# Designing a nanobody against a DUF2442 domain-containing protein

The target is a bacterial DUF2442 domain-containing protein.

Target sequence: MKFHKVKDVSALSNLRLNIQFTNGTTKIYDVAPLMQRFSVFKILGDEALFRDVKVEQGGYGIVWNDDLDLSCDEL

Starting nanobody, numbered sequentially rather than by an antibody scheme: QVQLVESGGGLVQAGDSLRLSCAASGRTDSINYVAWFRQAPGKEREFVAAIDWNRGKTYYADSVRGRFTISKDNAKNTVNLRMNSLKSEDTAIYYCAALDVGATALIKLPDAYDYWGQGTQVTVSS

Backbone model:
Amino acid sequence: MKFHKVKDVSALSNLRLNIQFTNGTTKIYDVAPLMQRFSVFKILGDEALFRDVKVEQGGYGIVWNDDLDLSCDEL
Amino acid sequence: QVQLVESGGGLVQAGDSLRLSCAASGRTDSINYVAWFRQAPGKEREFVAAIDWNRGKTYYADSVRGRFTISKDNAKNTVNLRMNSLKSEDTAIYYCAALDVGATALIKLPDAYDYWGQGTQVTVSS
């Protein structure tokens, strides 16, 4: 498998995420560059929205709402 | 760097079918989505279709849904657009583009794509 499914996600300070993959590895992902690059992500500056991140059904990524997600390939 | 080369454009009659191909080379491991955009004279580029490079999920503009099919040949690193029931409104330069960010919110936004082919002309006469 060339990508790893997401098992768990939690929000950290400074627009970062702690990502746990099903293969047991973890990664810290920084969301700030996406917000700087693409206006659609700027709403993640709302801390309540940012912290309400969930693992997508099936582990193929993470989701904040119907319009904002990141795939496991991105992570 | 990713290089994209389109082929398969041409002049056809309304109702005909045409197949476009997009060959990807270079750092293809960085690709998240490949999309087709089109641009008619005097208009902005518009989204046509996209495919998730690794998982194969497809996305279509409403104007082409049911008529166009996007697919990927994993062995050749090519993405194909089969265009059926062509209309004069489909006349445009068709561009292949690659997105290196894994976010579905960006798929339909031309400005999110850093890698573009040079385009292939499709002309549909009535």

All structures and binding effects described here are computed predictions, not measurements.

## The binding loops and the target's aromatic residues

Step 1. What happens when the nanobody takes A103R and A112P, both in CDR3?

Result: Computed binding goes down sharply. In the starting design, which remains the current lead, Ala103 rests against target Phe41 and Ala112 against target Phe38. The variant cannot be placed reliably, so its contacts are unknown. A long, charged arginine may not fit here, or proline may distort the loop.

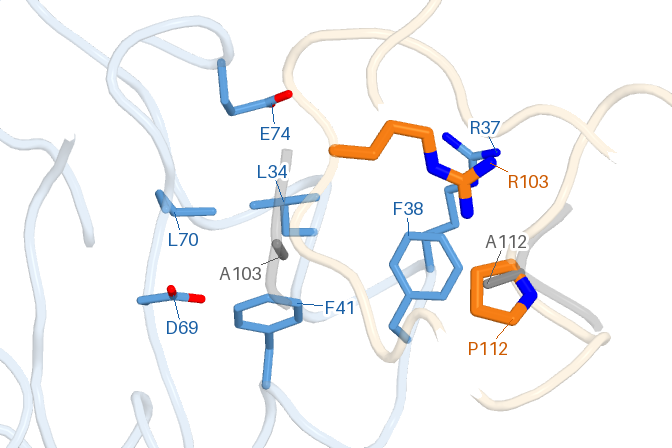
A103R and A112P laid onto the earlier pose near target Phe38 and Phe41, with old side chains gray, new ones orange and target residues blue. Only one of the repeated predictions is pictured each time, with dashes for its possible hydrogen bonds; the description keeps to bonds found in a majority of the models.

Step 2. What about R55L in CDR2, together with A103G?

Result: The pair is predicted to diminish binding greatly. Binder Arg55 lies against target Phe3 and Tyr60 and forms a salt bridge with target Asp73. Leucine cannot make that bridge, and glycine removes the methyl group that meets target Phe41. Either loss could explain why no dependable pose emerges.

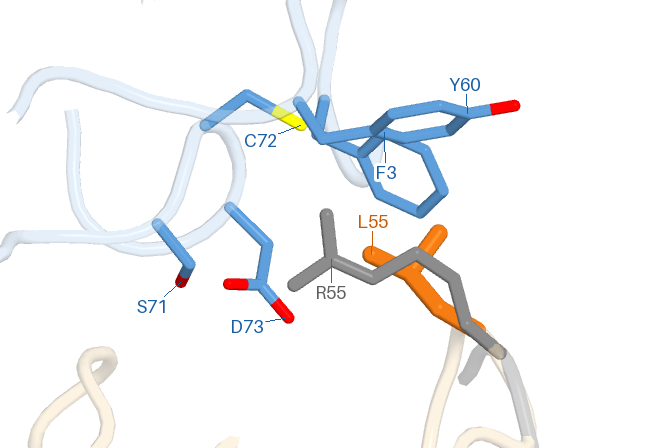
R55L beside target Phe3, Tyr60 and Asp73.

Step 3. How does the design respond to N32A in CDR1 and D114W in CDR3?

Result: Computed binding falls steeply, and the pose becomes uncertain. Binder Asn32 only grazes target Ser71, Asp73 and Glu74, whereas binder Asp114 pairs with target Arg37. Trading that salt bridge for a bulky, neutral ring is a plausible cause, though the two replacements are not separated.

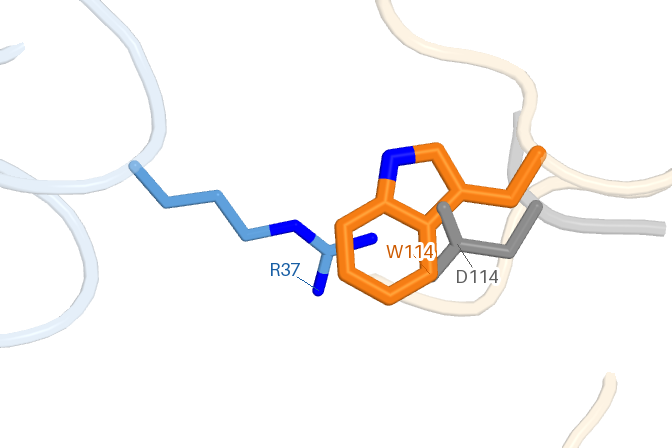
D114W beside target Arg37.

Step 4. What follows from G102I and L106M in CDR3?

Result: A large drop in binding is predicted, with no trustworthy placement. The backbone of binder Gly102 hydrogen-bonds to the backbone of target Ser71 and to target Glu74, a close approach that a branched side chain could obstruct. Flexible methionine may also fit target Phe38 and Phe41 less well than Leu106 does.

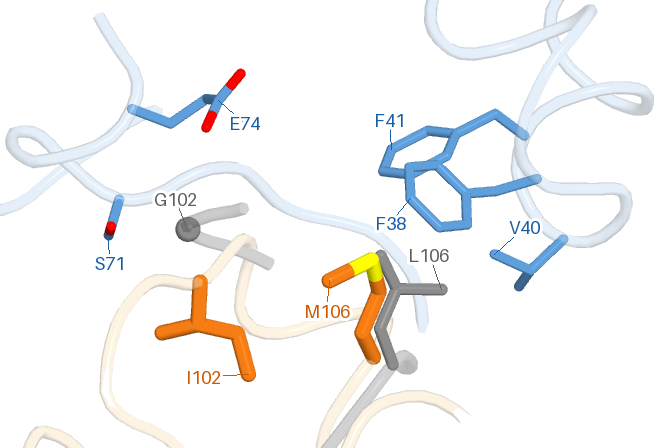
G102I and L106M near target Phe38, Phe41, Ser71 and Glu74.

Step 5. How do R55W in CDR2 and D100L in CDR3 fare?

Result: They are predicted to boost binding, and the variant becomes the current lead. Trp55 gives up the salt bridge to target Asp73 but keeps Phe3 and Tyr60 and adds Lys5 and Cys72, so its broad ring may cover this patch better. Leu100, like the aspartate before it, has little contact with the target. Elsewhere, binder Asn32 gains a hydrogen bond to target Ser71, and binder Asn54 settles against target Phe3.

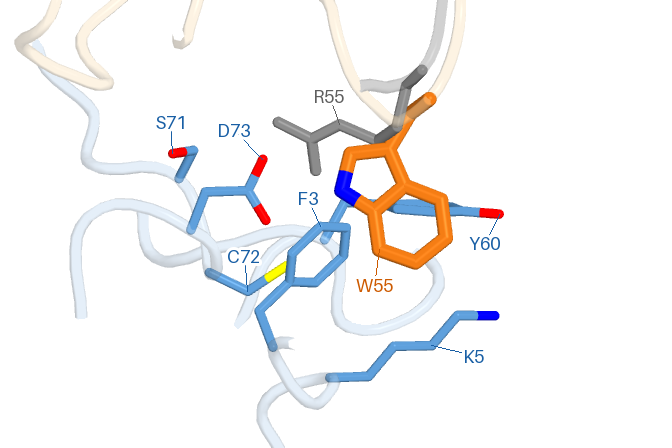
R55W among target Phe3, Lys5, Tyr60, Cys72 and Asp73.

## CDR2 and the surface around target Asp73

Step 6. What do N54H, G102L and A112G do to the current lead?

Result: Computed binding goes down a long way, leaving no reliable pose. Binder Asn54 hydrogen-bonds to target Asp73, and histidine changes the geometry of that donor. Leucine adds bulk where Gly102 approaches the target's strand, and Gly112 has no side chain to offer target Phe38. Any of the three could be responsible.

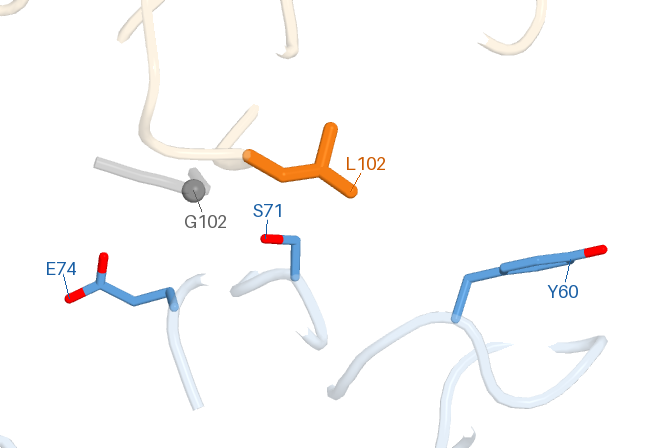
G102L near target Tyr60, Ser71 and Glu74.

Step 7. Suppose three side chains shrink, through N54G, L100V and V101A?

Result: This is predicted to diminish binding severely, and the new contacts cannot be read with confidence. Glycine removes the amide that binder Asn54 presents to target Asp73, while alanine shortens the reach of binder Val101 toward target Phe38. These seem likelier causes than the change at Leu100, which only brushes target Glu74.

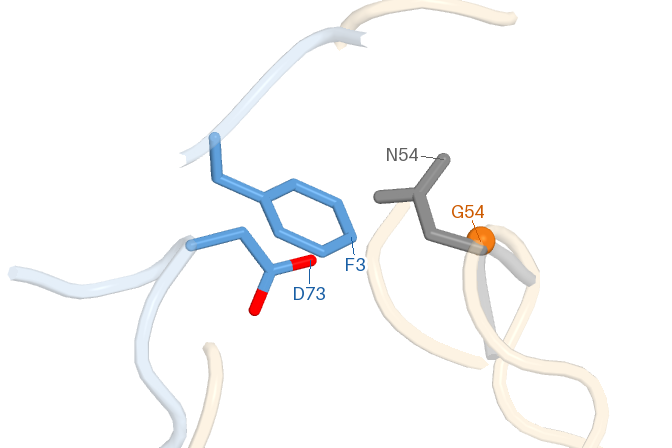
N54G beside target Phe3 and Asp73.

Step 8. What is the effect of D52R in CDR2, combined with D114W?

Result: Computed binding drops heavily. Binder Asp52 sits near the like charge of target Asp73, so a positive residue looks reasonable, yet no convincing complex forms in the model. Arginine may be too long, but D114W again removes the bridge to target Arg37, so D52R cannot be judged alone.

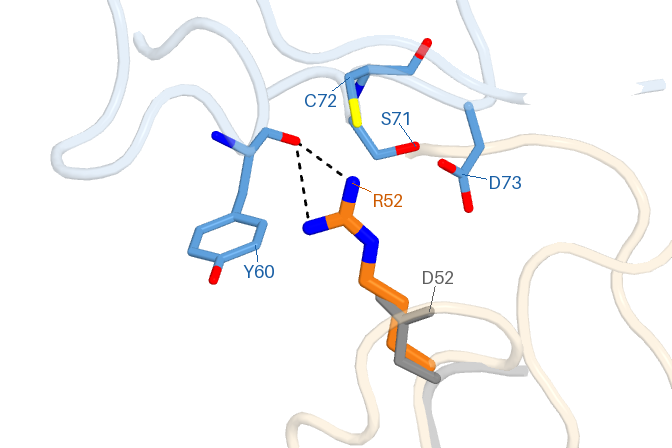
D52R near target Tyr60, Ser71, Cys72 and Asp73.

Step 9. How do the CDR2 neighbours N54I and W55Y perform?

Result: Computed binding goes down. Ile54 still touches target Asp73 but cannot hydrogen-bond to it, and the smaller Tyr55 keeps target Tyr60 and Cys72 while losing Lys5. Both positions let go of target Phe3, so the loop plausibly suffers in polar and nonpolar contact alike.

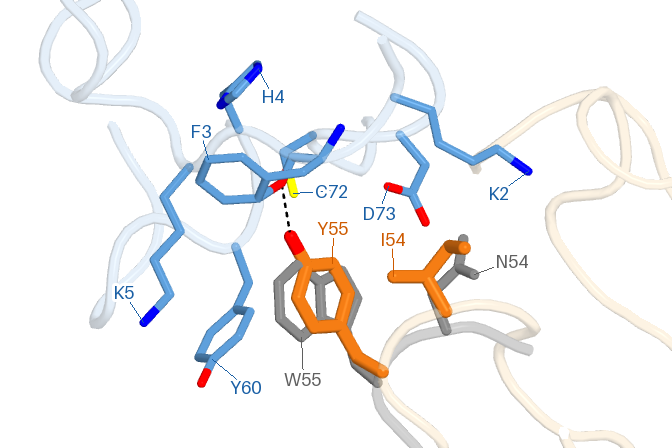
W55Y and N54I near target Phe3, Lys5, Tyr60, Cys72 and Asp73.

Step 10. What if arginine returns through W55R, alongside V101I in CDR3?

Result: Predicted binding is about level, and the current lead stays. Of the tryptophan's partners, Arg55 retains only target Tyr60, and binder Asn54 slips off target Phe3. Ile101, however, reaches target Leu34 as well as Phe38, so a gain in CDR3 may offset a loss in CDR2.

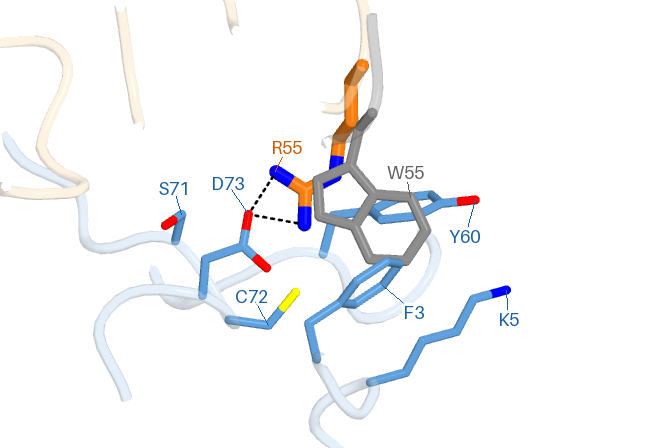
W55R near target Phe3, Lys5 and Tyr60.

Step 11. And what if W55R comes with P110A in CDR3?

Result: Computed binding is essentially unchanged, so the current lead keeps Trp55. Here Arg55 lies against target Phe3 and Tyr60 and recovers its salt bridge with Asp73, while binder position 110 has no lasting target contact either way. Arginine and tryptophan seem comparable in this setting, which cautions against crediting tryptophan alone for step 5.

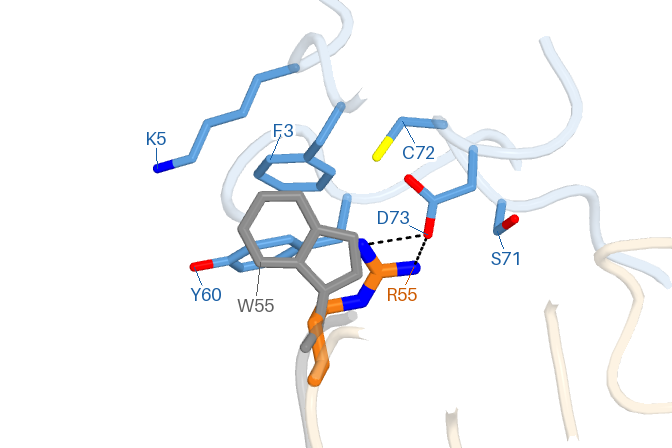
W55R beside target Phe3, Tyr60 and Asp73.

Step 12. Where do N54V in CDR2 and A105S in CDR3 take the design?

Result: They are predicted to diminish binding. Val54 stays against target Phe3 and Asp73 but loses the hydrogen bond. Binder Ala105 rests on target Val40, whereas the more polar serine only skims that area. As in step 9, nonpolar contact at position 54 may be a poor substitute for the amide.

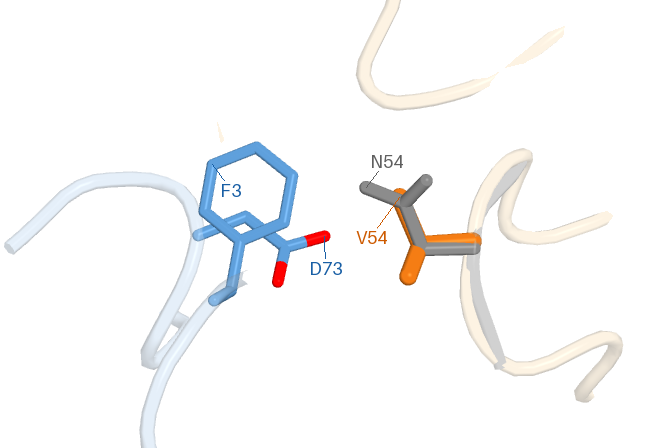
N54V beside target Phe3 and Asp73.

## CDR1, CDR3 and the target's strand

Step 13. What comes of N32F in CDR1 with D114E in CDR3?

Result: Computed binding goes down markedly, and the placement is unresolved. Phenylalanine cannot reproduce the hydrogen bond from binder Asn32 to target Ser71 and may crowd the site. Glutamate keeps the charge of Asp114, but its extra length could misalign the bridge to target Arg37.

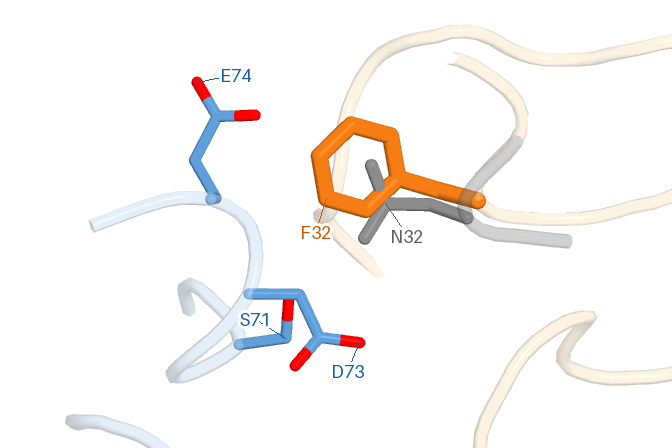
N32F near target Ser71, Asp73 and Glu74.

Step 14. How does the combination of D52N, L100D and A105I behave?

Result: Computed binding goes up, making this the current lead. Asn52 turns a like-charge encounter with target Asp73 into a hydrogen bond, Asp100 forms a salt bridge with target Arg37, and Ile105 extends from target Val40 to Asp67 and Leu68. Binder Asn32 also switches its hydrogen bond from target Ser71 to Asp73. All three replacements make chemical sense, and none can claim the gain alone.

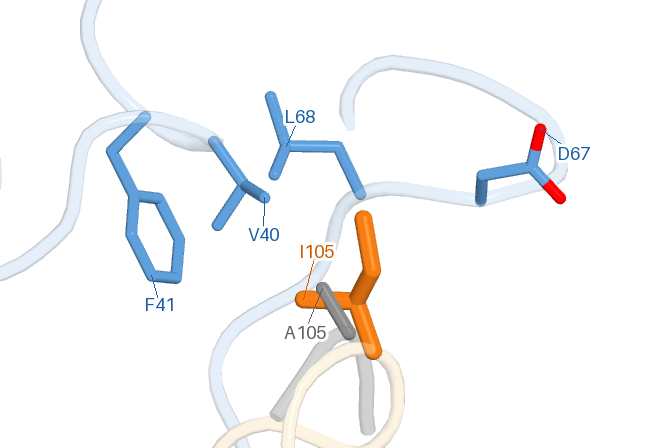
A105I among target Val40, Phe41, Asp67 and Leu68.

Step 15. What happens with Y33P in CDR1 and L106F in CDR3?

Result: The pair is predicted to diminish binding substantially, with no credible pose. Binder Tyr33 has only slight contact with target Ser71, but proline could reshape its loop. Phenylalanine may be too large for the place Leu106 occupies against target Phe38 and Phe41.

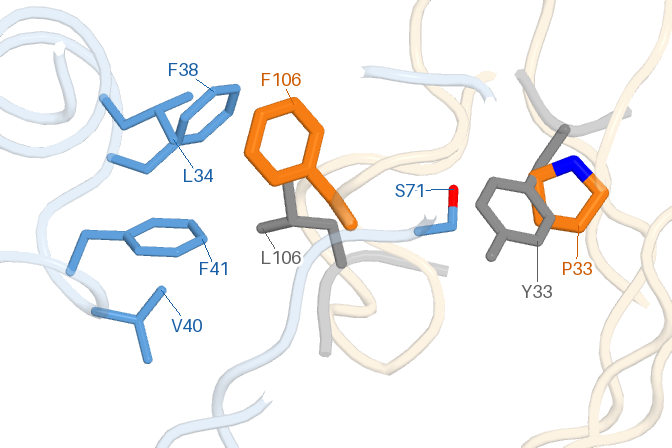
L106F and Y33P near target Phe38, Phe41 and Ser71.

Step 16. How does the current lead take Y33Q, D100A and G102R?

Result: Computed binding plunges, and the model finds no firm placement. Glutamine replaces the ring near target Ser71, alanine removes the bridge to target Arg37, and arginine puts a long side chain at binder position 102. Isoleucine, leucine and arginine there all accompany large losses, suggesting a need for glycine, although none is tested alone.

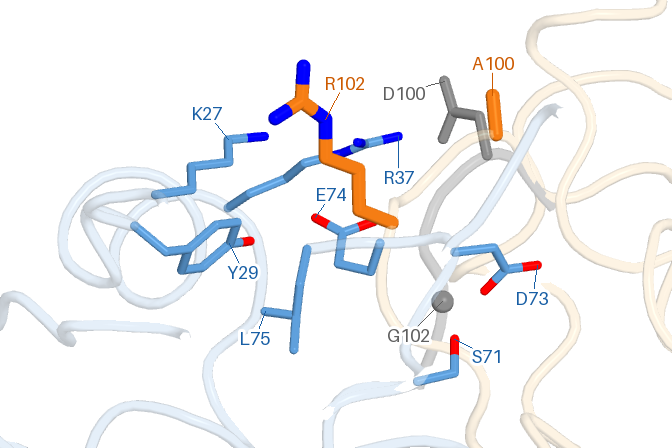
G102R and D100A laid onto the earlier pose near target Arg37, Ser71 and Glu74.

Step 17. What do D100N and T104I, both in CDR3, bring?

Result: They are predicted to boost binding, and the variant takes over as the current lead. Asn100 gives up the bridge to target Arg37. Ile104 loses threonine's side-chain hydrogen bond to target Asp69 but keeps the backbone bond and the packing. These local changes do not explain the gain. It may arise in CDR1, where Asn32 now also bonds to the backbone of target Asp73 and Tyr33 bonds to target Ser71.

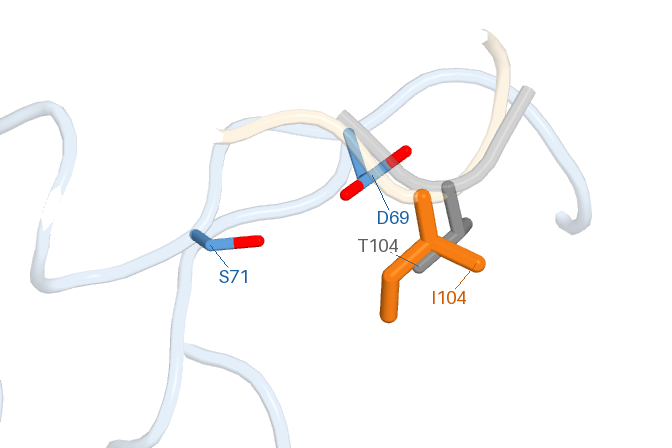
T104I beside target Asp69 and Ser71.

Step 18. What if W55R and I105A restore two starting residues?

Result: Computed binding goes down sharply. Arg55 regains the bridge to target Asp73 but leaves Ser71 and Cys72. Ala105 keeps target Leu68 and its backbone bond to Asp69 while losing Val40, Phe41 and Asp67, and binder Asn32 loses its hold on target Asp73. Since W55R is tolerated in steps 10 and 11, suspicion falls on I105A, though the surrounding residues now differ.

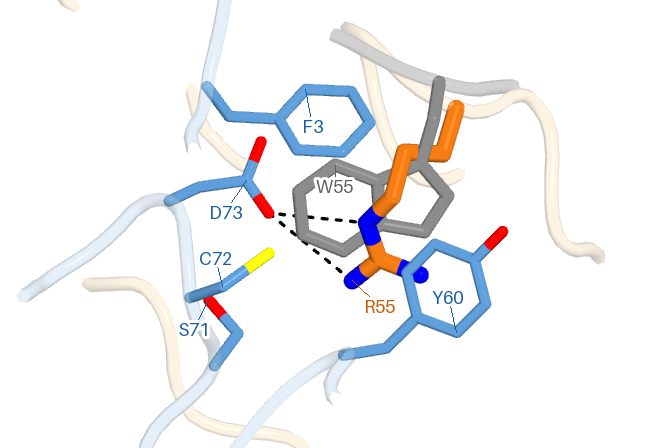
W55R among target Phe3, Tyr60, Ser71, Cys72 and Asp73.

Step 19. How do I31T in CDR1 and I105L in CDR3 compare with the current lead?

Result: They are predicted to diminish binding greatly. Leu105 keeps all the isoleucine's partners, but Thr31 loses the backbone hydrogen bond from binder Ile31 to target Lys2, and binder Asn32 loses its bond to the backbone of target Asp73. A shift in CDR1 may be responsible, although the contacts hardly account for so large a loss.

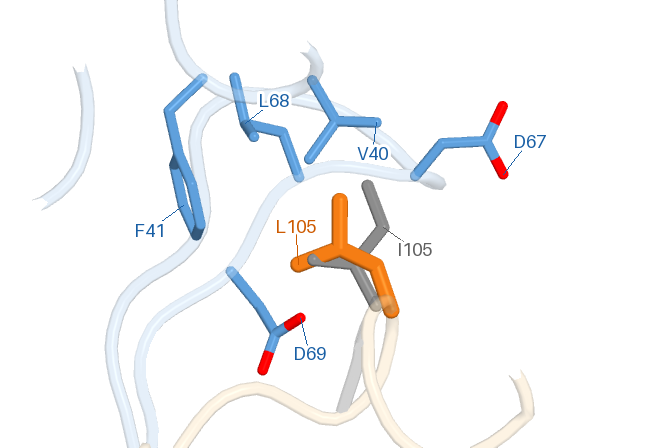
I105L among target Val40, Phe41, Asp67, Leu68 and Asp69.

## What the target wants from a binder

The best design is the one from step 17. It carries D52N, R55W, D100N, T104I and A105I, has a confidently modelled interface, and is predicted to bind far better than the starting nanobody.

Final sequence: QVQLVESGGGLVQAGDSLRLSCAASGRTDSINYVAWFRQAPGKEREFVAAINWNWGKTYYADSVRGRFTISKDNAKNTVNLRMNSLKSEDTAIYYCAALNVGAIILIKLPDAYDYWGQGTQVTVSS

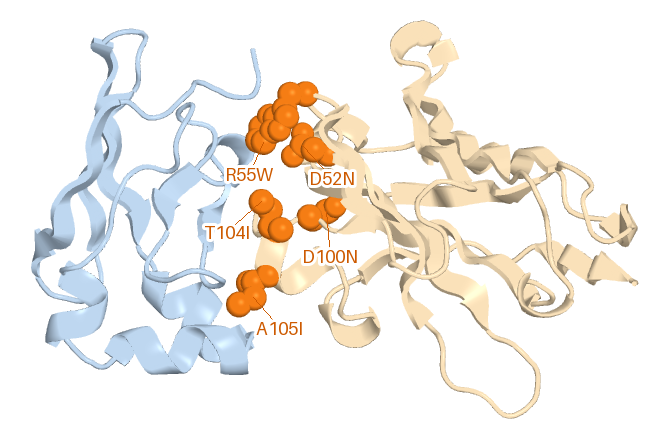
The final complex, with the target pale blue, the binder pale orange and side chains that differ from the start as orange spheres.

Around target Asp73, the predictions favor neutral hydrogen-bond donors: binder Asn32, Asn52 and Asn54. Beside them, Trp55 covers target Phe3, Tyr60 and Cys72, although arginine is comparable in an earlier lead. Binder Ile31 and Tyr33 add hydrogen bonds to target Lys2 and Ser71.

On target Phe38, Val40 and Phe41, the predictions favor aliphatic side chains of fitting size: binder Val101, Ile105, Leu106 and Ala112. Along the target's strand they favor backbone hydrogen bonds, from Gly102 to target Ser71 and from Ile104 and Ile105 to target Asp69. Binder Asp114 supplies the salt bridge to target Arg37, while a second bridge from position 100 appears dispensable.

Because replacements are always tested together, the cautions are inferences. The predictions argue against adding bulk at binder position 102, removing the amides at 32 and 54, replacing Asp114, or putting a small or polar side chain in place of Ile105.